A threonine on the face of a helix sits at the centre of this site on the target, a response regulator from Cyanophyceae, with two loops nearby. The binder was a 74-residue miniprotein that laid two helices against it. All structures and binding effects described here are computational estimates, and none has been tested by experiment.

Target sequence: MPLAENPKIAIAPLILLVEDNEANIQTTTSYLTALNYRIIVAKNGEEAVSMAKANSPDIILMDIQMPGIDGLEATRQIRLDPNLINTPIIALTALAMEGDRERCLAAGANDYVSKPIKLRQLNLLIQQTLGSVN

Starting binder: SEEEKEEEIEKLNEMQFLIWDILMDINRMMEKVKSKKSGYSEEEKKFLLKILRFARKFLFKMLKILEELEKRLQ

A model of the two together, with the target as the first chain:
């Protein structure tokens, strides 16, 4: 059995990517798929909440600054589900103001990545986050 | 040697990381060009987006080639 970029995982982790920009979706999903992650995509906050409940992803990547979508509110709603209280959520944020980090964490995100996103750094944080849960 | 293969794989991985970073930069540039505040005419937007989309397609093809080369070394 050939080893992928994610060795020692019997079942590839399921990532819920919450993003509405098609180019970012294509690039991020292509990158993570090449690393043998499984990806499902939600394009708005309502979709993110419903897909998180239906699929129980291993980790959620939440773009906080989607146009017309409040990623912080979606994060709060996901945390209201007792089955998802421990699901890791990484916020993808511009971090433009001093309080942005605190707002992400207060909404229930476990960590954040500031934009512009370096995909290698994102993967390292995903691995660290999944490793600490197991 | 096994050490030479590992060094070659590291070089291929670093090239791939650079291309992924460029793809993210192109995505940001496409957003800026599409923005109503960009100041570009509709003709300029179409031209610039055409170039940026072509560059994205080319870079994804390069990633496929590098991935295939990496597989052959493993």
């Amino acid at each position: 059995m050939p080893l992928a970029e994610n060795p020692k995982i019997a079942i590839a982790p399921l990532i819920l990517l919450v993003e509405d920009n098609e180019a970012n979706i294509q690039t991020t999903t292509s990158y993570l798929t090449a690393l043998n992650y499984r990806i499902i995509v939600a394009k708005n906050g309502e979709e993110a909440v419903s897909m998180a409940k239906a699929n129980s992803p291993d980790i959620i990547l939440m773009d906080i600054q989607m146009p017309g979508i409040d990623g912080l509110e979606a994060t709060r709603q996901i945390r209201l589900d007792p089955n998802l209280i421990n699901t890791p959520i990484i916020a993808l944020t511009a971090l433009a103001m001093e309080g942005d980090r605190e707002r992400c964490l207060a909404a229930g995100a476990n960590d954040y990545v500031s934009k512009p996103i370096k995909l290698r750094q994102l993967n390292l944080l995903i691995q660290q986050t999944l490793g600490s849960v197991n | 040697s096994e050490e030479e293969k590992e060094e070659e794989i590291e070089k291929l991985n670093e090239m791939q990381f650079l291309i992924w970073d460029i793809l993210m930069d192109i995505n940001r540039m496409m957003e800026k060009v599409k923005s109503k505040k960009s100041g570009y005419s509709e003709e300029e937007k179409k031209f610039l987006l055409k170039i940026l989309r072509f560059a994205r397609k080319f870079l994804f093809k390069m990633l496929k080639i590098l991935e295939e080369l990496e597989k052959r070394l493993q």

That threonine, target T27, was initially surrounded by W20, M24 and N27 from the binder's first helix and R56 and F60 from its second. Further along the first helix, binder E14 and F17 met target R120, R28 rested on target P116, and E31 hydrogen-bonded to target N21. Each round mutated the parent sequence, meaning the best binder so far, and was judged against it. Mutated positions always belong to the binder.

Round 1 combined W20→F, R56→S and F60→E. The tryptophan had lain against target T27, S30, Y31 and L119, the arginine had hydrogen-bonded to target A23, Q26 and T27, and the phenylalanine had covered Q26 and T27. The modelled interface deteriorated sharply, leaving no reliable placement of the binder. With three contacting residues changed, the cause could not be singled out.

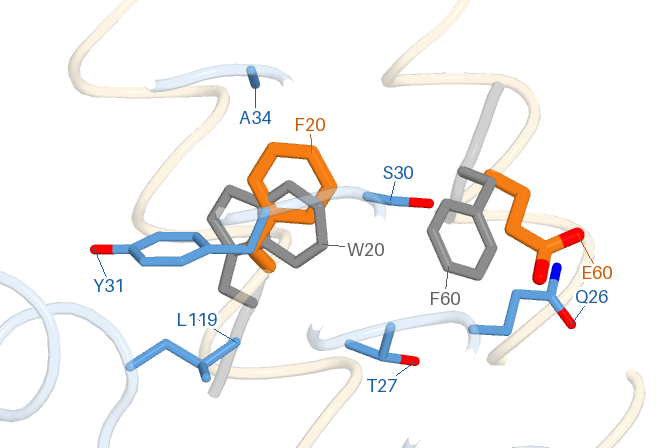
W20→F and F60→E near target T27, S30 and Y31, with old side chains gray, new ones orange and target residues blue. The close-ups each come from a single predicted structure, whose polar contacts are dashed; the text goes by what most predictions agree on, which may be fewer bonds.

Round 2 made only M24→Y, replacing a methionine that touched target T27 and L119. The modelled interface deteriorated severely, and no dependable binding mode emerged. A rigid aromatic ring probably could not fit where the slender, flexible methionine had.

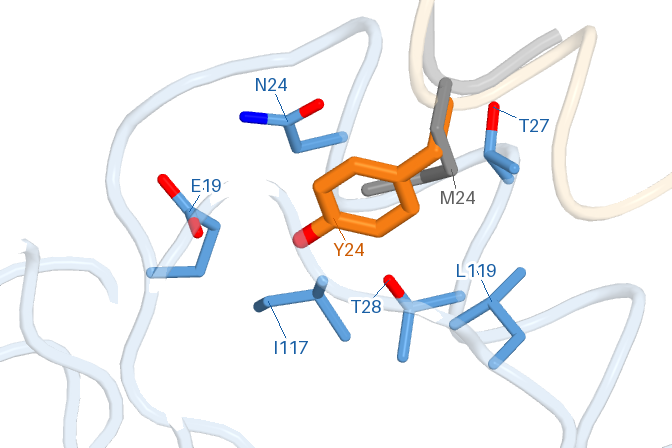
M24→Y near target T27, I117 and L119.

In round 3, F17→Q, M24→H and R28→K replaced residues resting on target R120, on T27 and L119, and on P116, respectively. The modelled interface deteriorated. The binder shifted: Q17 hydrogen-bonded to the backbone of target L119 and R120, H24 bonded to target N24 and T27, and K28 moved to target A23. These gains apparently did not repay the loss of binder E14's salt bridge and binder N27's bond to the target A23 backbone.

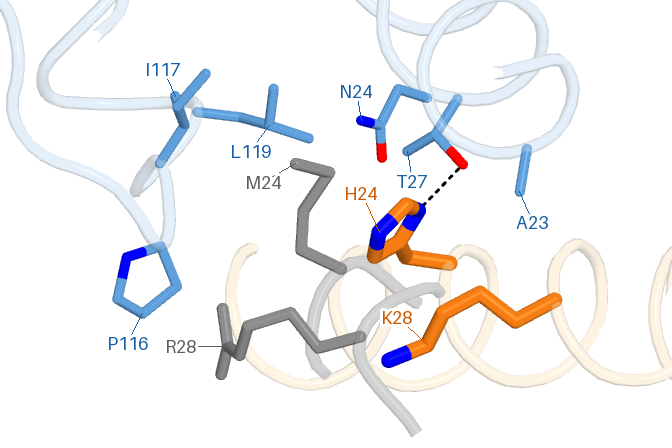
M24→H and R28→K near target A23, N24, T27 and P116.

Round 4 tried F17→K, E31→A and F60→W, at positions contacting target R120, N21, and the Q26 and T27 pair. A steep deterioration of the modelled interface followed, with no credible pose. Lysine may have repelled target R120, and alanine could not keep the side-chain bond to target N21, but neither effect was isolated.

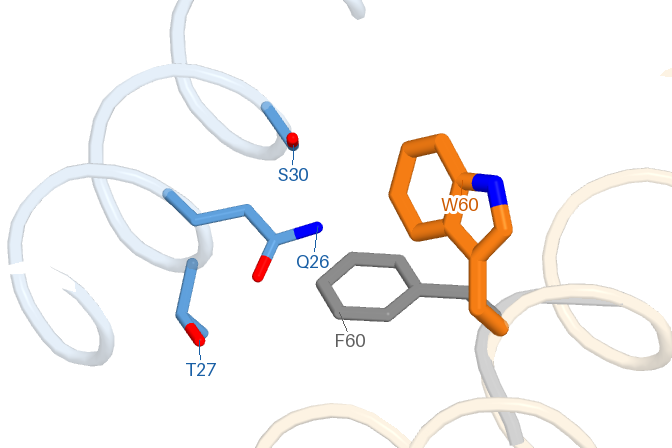
F60→W on the parent's pose, near target Q26, T27 and S30.

Round 5 brought together W20→F, N27→T and R28→L. The tryptophan had spanned target T27, S30, Y31 and L119, the asparagine had hydrogen-bonded to target A23, N24 and T27, and the arginine had touched target P116. The modelled interface deteriorated. L28 reached target K115 and P116, but F20 lost target T27, and the new threonine merely leaned on target A23 and N24. Binder R56 also lost its bond to target T27. The thinner hydrogen-bond network was a likely cause.

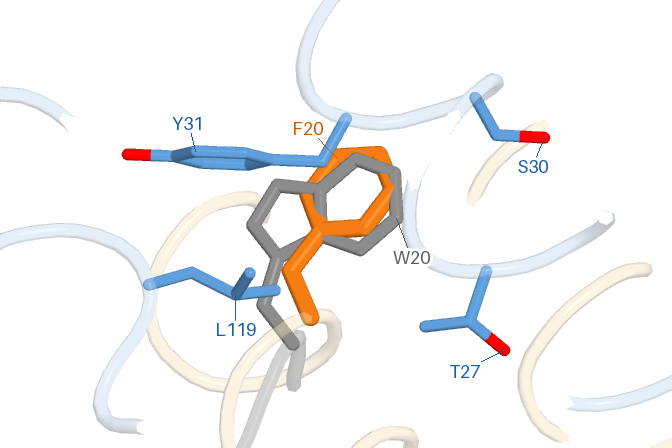
W20→F near target T27, S30, Y31 and L119.

W20→N, M24→L and R56→T made up round 6, and all three original residues had touched target T27. The modelled interface deteriorated heavily, and the binder found no settled position. Losing the broad ring at position 20 plausibly contributed.

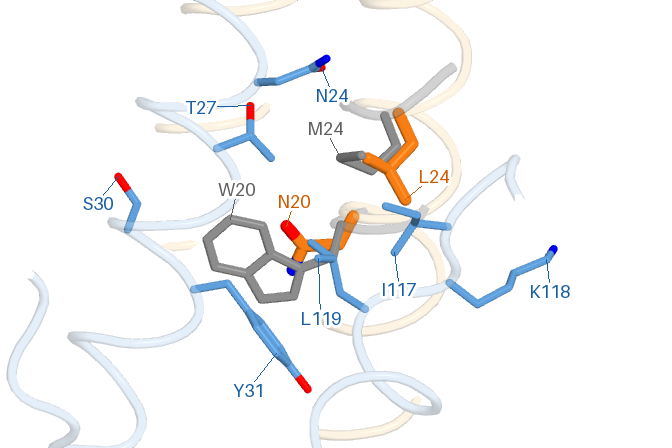
W20→N and M24→L on the parent's pose, near target T27, Y31 and L119.

Round 7 introduced E14→K, D21→M and E70→D. E14 had formed a salt bridge with target R120, D21 had grazed target K118 and L119, and E70 had no lasting contact. The modelled interface deteriorated greatly, with no trustworthy pose. Removing two acids near a basic stretch of the target may have weakened the electrostatic attraction.

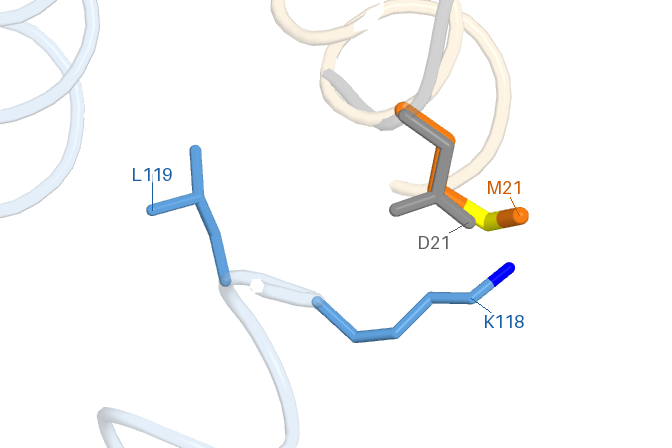
D21→M on the parent's pose, near target K118 and L119.

Round 8 tested D25→E, R56→A and E67→R. Only R56 had held steady contacts, with target A23, Q26 and T27. The modelled interface deteriorated markedly and the placement became uncertain. The arginine's bonds may have mattered in this parent, though the other mutations confounded that reading.

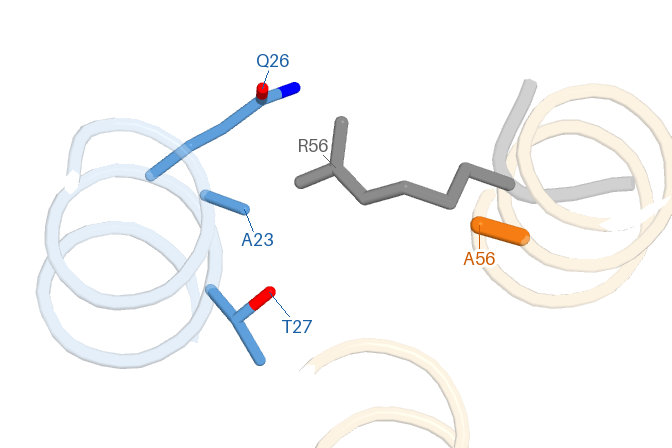
R56→A near target A23, Q26 and T27.

Round 9 joined M24→Y, at the contact with target T27 and L119, to F60→Y, over target Q26 and T27, and E67→W, at a position with no steady partner. The modelled interface deteriorated sharply, without a convincing pose. M24→Y had done the same alone, so little could be learned about its companions.

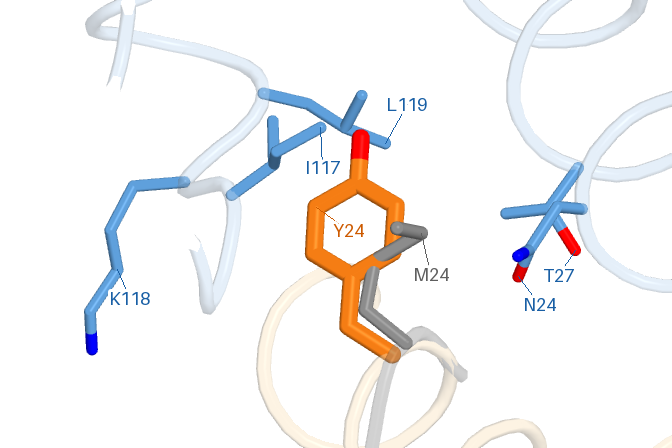
M24→Y on the parent's pose, near target T27, I117 and L119.

In round 10, F17→H altered the contact with target R120, W20→Y the ring lying across target T27, S30, Y31 and L119, and R56→A the bonds to target A23, Q26 and T27. The modelled interface deteriorated severely. No reliable complex remained to show which mutation was responsible.

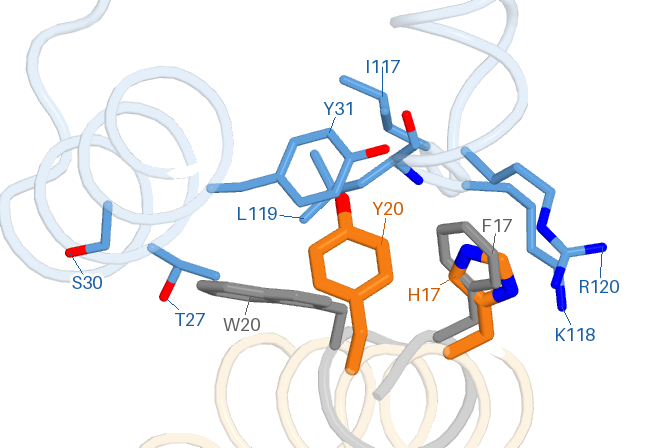
W20→Y and F17→H on the parent's pose, near target S30, Y31 and R120.

Round 11 combined W20→Y and F60→Y, the two rings flanking target T27, with L63→I, which had no steady target contact. The modelled interface improved, and this variant became the parent sequence. Y20 hydrogen-bonded to the side chain and backbone of target S30 while packing on S30 and Y31. Y60 bonded likewise to target T27 and kept its contact with Q26. Binder L23 now touched target T27, R56 lost its bond there, and I63 stayed clear. Tyrosine probably suited this polar helix by offering both a flat ring and a hydroxyl, although no mutation was tested separately.

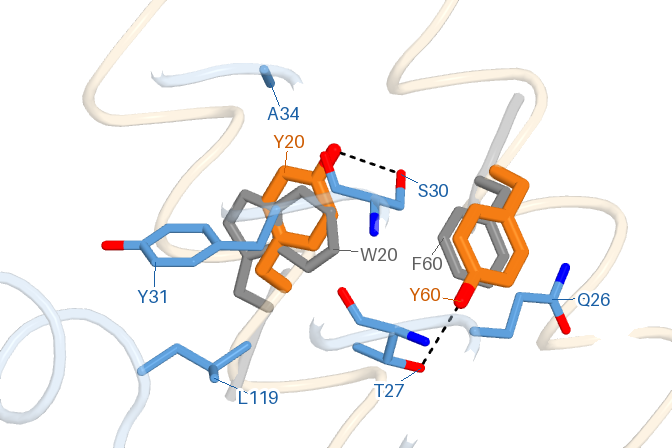
W20→Y and F60→Y near target Q26, T27, S30 and Y31.

Round 12 made L23→M, M24→S and R28→S. L23 had touched target T27, M24 both T27 and L119, and R28 had just brushed target P116. The modelled interface deteriorated greatly. S24 bonded to the target I117 backbone, S28 touched P116 and binder D25 paired with target K118, but M23 scarcely reached T27, and the tyrosines lost their bonds to target T27 and the S30 side chain. The nonpolar packing at positions 23 and 24 may have been holding those rings in register.

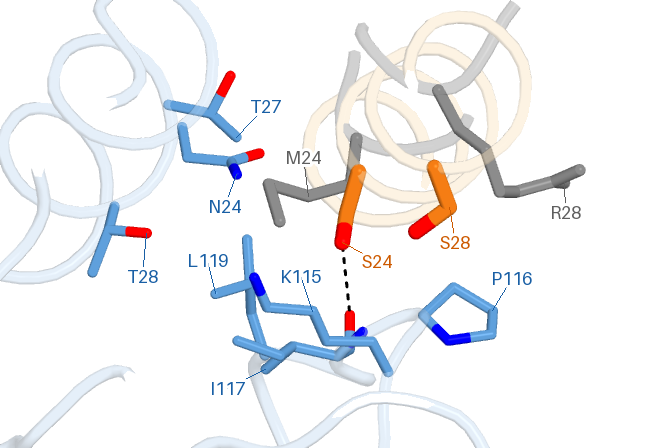
M24→S and R28→S near target T27, P116, I117 and L119.

Round 13 tried F17→L, L18→G and Y20→I. F17 had lain against target Y31 and R120, L18 had no steady contact, and Y20 had engaged target S30 and Y31. The modelled interface deteriorated steeply, and no pose could be trusted. Isoleucine lacks both ring and hydroxyl, and glycine may have loosened the helix.

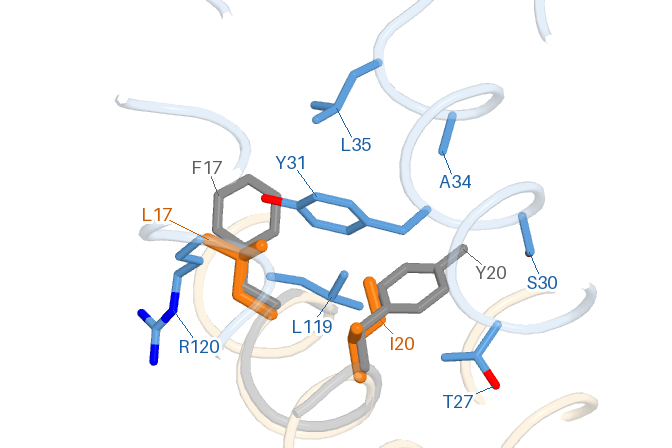
Y20→I and F17→L on the parent's pose, near target S30, Y31 and R120.

R28→K, Y60→R and E67→D followed in round 14. R28 and E67 had only skimmed target P116 and A34, whereas Y60 had packed on target Q26 and bonded to T27. The modelled interface deteriorated heavily, leaving the binder's position unresolved. Losing the tyrosine was the likeliest explanation, as it had the most substantial contacts.

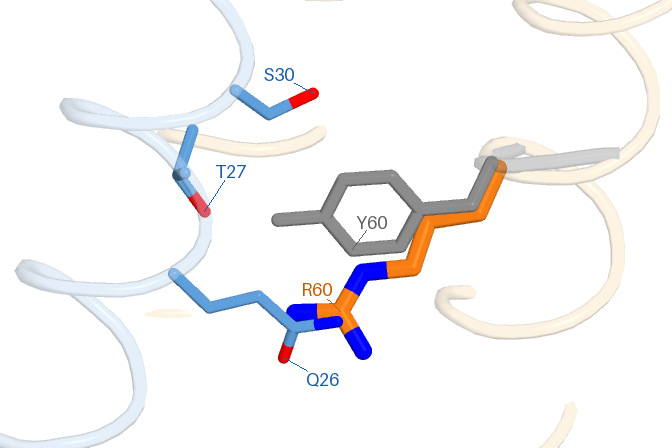
Y60→R on the parent's pose, near target Q26, T27 and S30.

Round 15 made the single mutation R56→S, removing an arginine that packed on target A23 and hydrogen-bonded to its backbone and to Q26. The modelled interface improved, and the serine was carried forward. S56 made no steady target contact, so the contacts did not explain the gain. Perhaps the long arginine had become dispensable once Y60 bonded to target T27; the earlier variants lacking it all had F60 or E60 and other mutations besides.

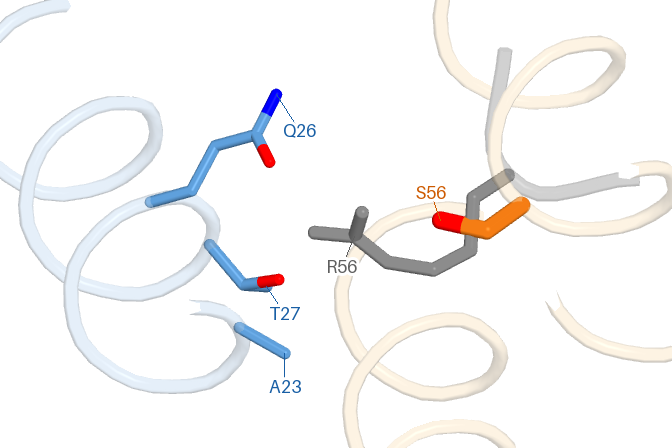
R56→S near target A23, Q26 and T27.

In round 16, E14→W, M24→V and N27→L replaced a salt bridge to target R120, packing on target T27 and L119, and hydrogen bonds to target A23, N24 and T27. The modelled interface deteriorated severely, with no dependable pose. Leucine could not reproduce the asparagine's bonds, and valine may have been too short to substitute for methionine.

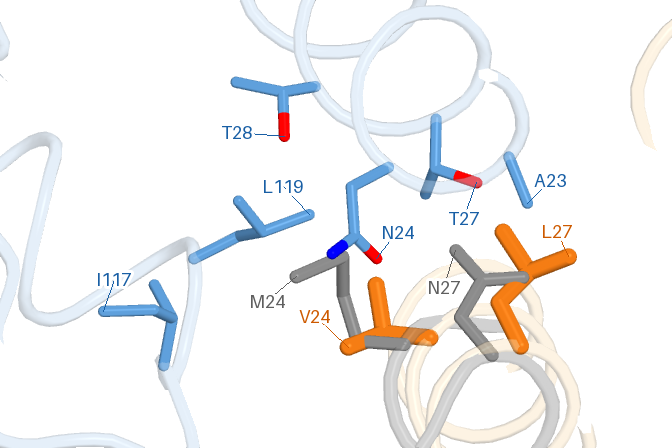
M24→V and N27→L on the parent's pose, near target A23, N24, T27 and L119.

Round 17 tested I19→K alone, at a position without steady target contact. The modelled interface deteriorated sharply, and the binder lost its defined placement. Target contacts offered no explanation, but the isoleucine may have supported the binder's own fold, which a charge could disturb.

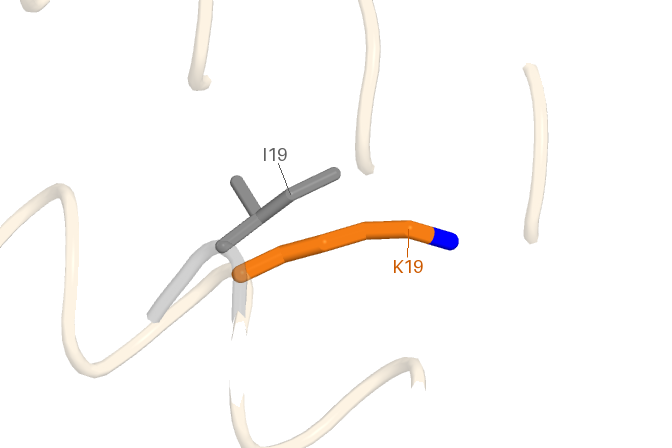
I19→K, with no target residue close enough to be drawn.

Round 18 combined F17→D, L18→K and E67→R. F17 had rested on target Y31 and R120, while the other two had no lasting partners. The modelled interface improved, and all three mutations entered the parent sequence. D17 formed a salt bridge with target R120 as binder E14 lost its own, R67 hydrogen-bonded to the target S30 backbone, and Y20 gained packing on target T27. K18 made no steady contact. The relocated charge pair and the extra bond from the second helix were both plausible contributors.

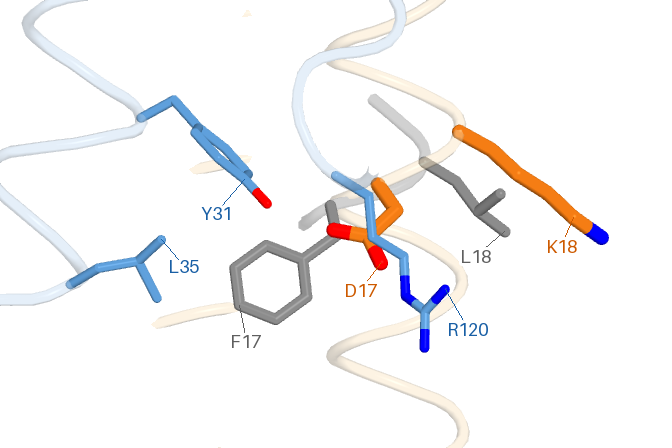
F17→D and L18→K near target Y31, L35 and R120.

Round 19 made D17→E, D21→E and M24→S. D17 had paired with target R120, D21 had lightly touched target K118 and L119, and M24 had packed on target T27 and L119. The modelled interface deteriorated. E17 bonded to target Y31 instead of R120, E21 held no steady contact, and S24 barely reached the methionine's former partners. Binder Y20 and L23 also lost their packing on target T27. The longer acid seemingly missed the salt bridge, while serine left the centre underfilled.

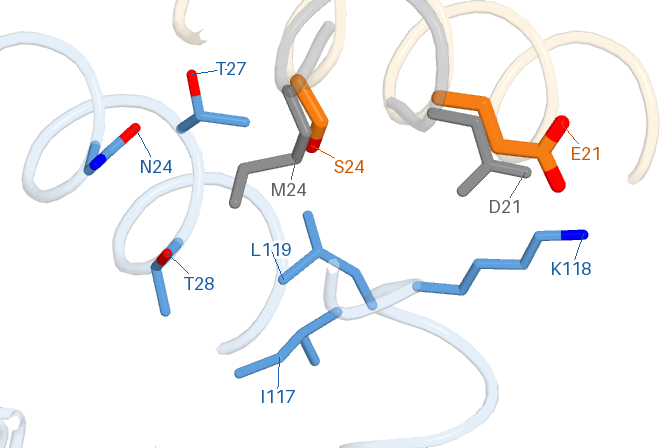
M24→S and D21→E near target T27, K118 and L119.

The best design was the round 18 variant, whose modelled interface was confidently placed and greatly improved over the start. It carried F17→D, L18→K, W20→Y, R56→S, F60→Y, L63→I and E67→R.

Final binder: SEEEKEEEIEKLNEMQDKIYDILMDINRMMEKVKSKKSGYSEEEKKFLLKILRFASKFLYKMIKILRELEKRLQ

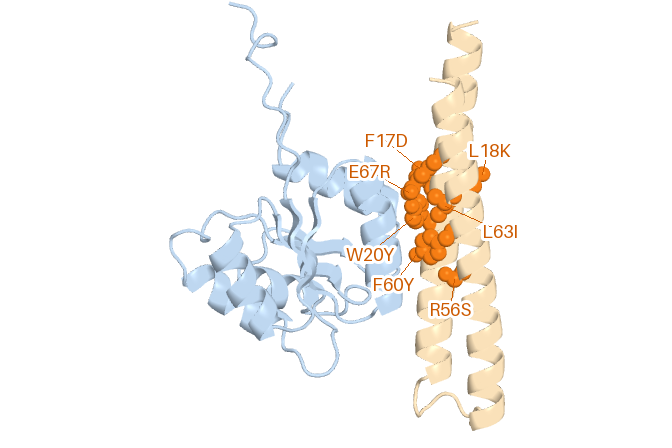
The final complex, with the target pale blue, the binder pale orange and side chains that differ from the start as orange spheres.

The predictions favored a binder that enclosed target T27 with both packing and hydrogen bonds. Tyrosines at binder positions 20 and 60 bonded to target S30 and T27, L23 and M24 supplied nonpolar contact, and asparagine at 27 bonded to target A23, N24 and T27. At the edges, the favored design had a short acid at 17 for target R120 and arginine at 67 for the target S30 backbone, and it retained R28 against target P116 and E31 bonded to target N21. Alongside Y60, serine was preferred to arginine at 56.

The predictions argued most directly against tyrosine at 24 and lysine at 19, each tested alone. Every other replacement of binder M24 or N27, and the loss of the aromatic ring at 20 or 60, also accompanied a poorer modelled interface, though always with other mutations present.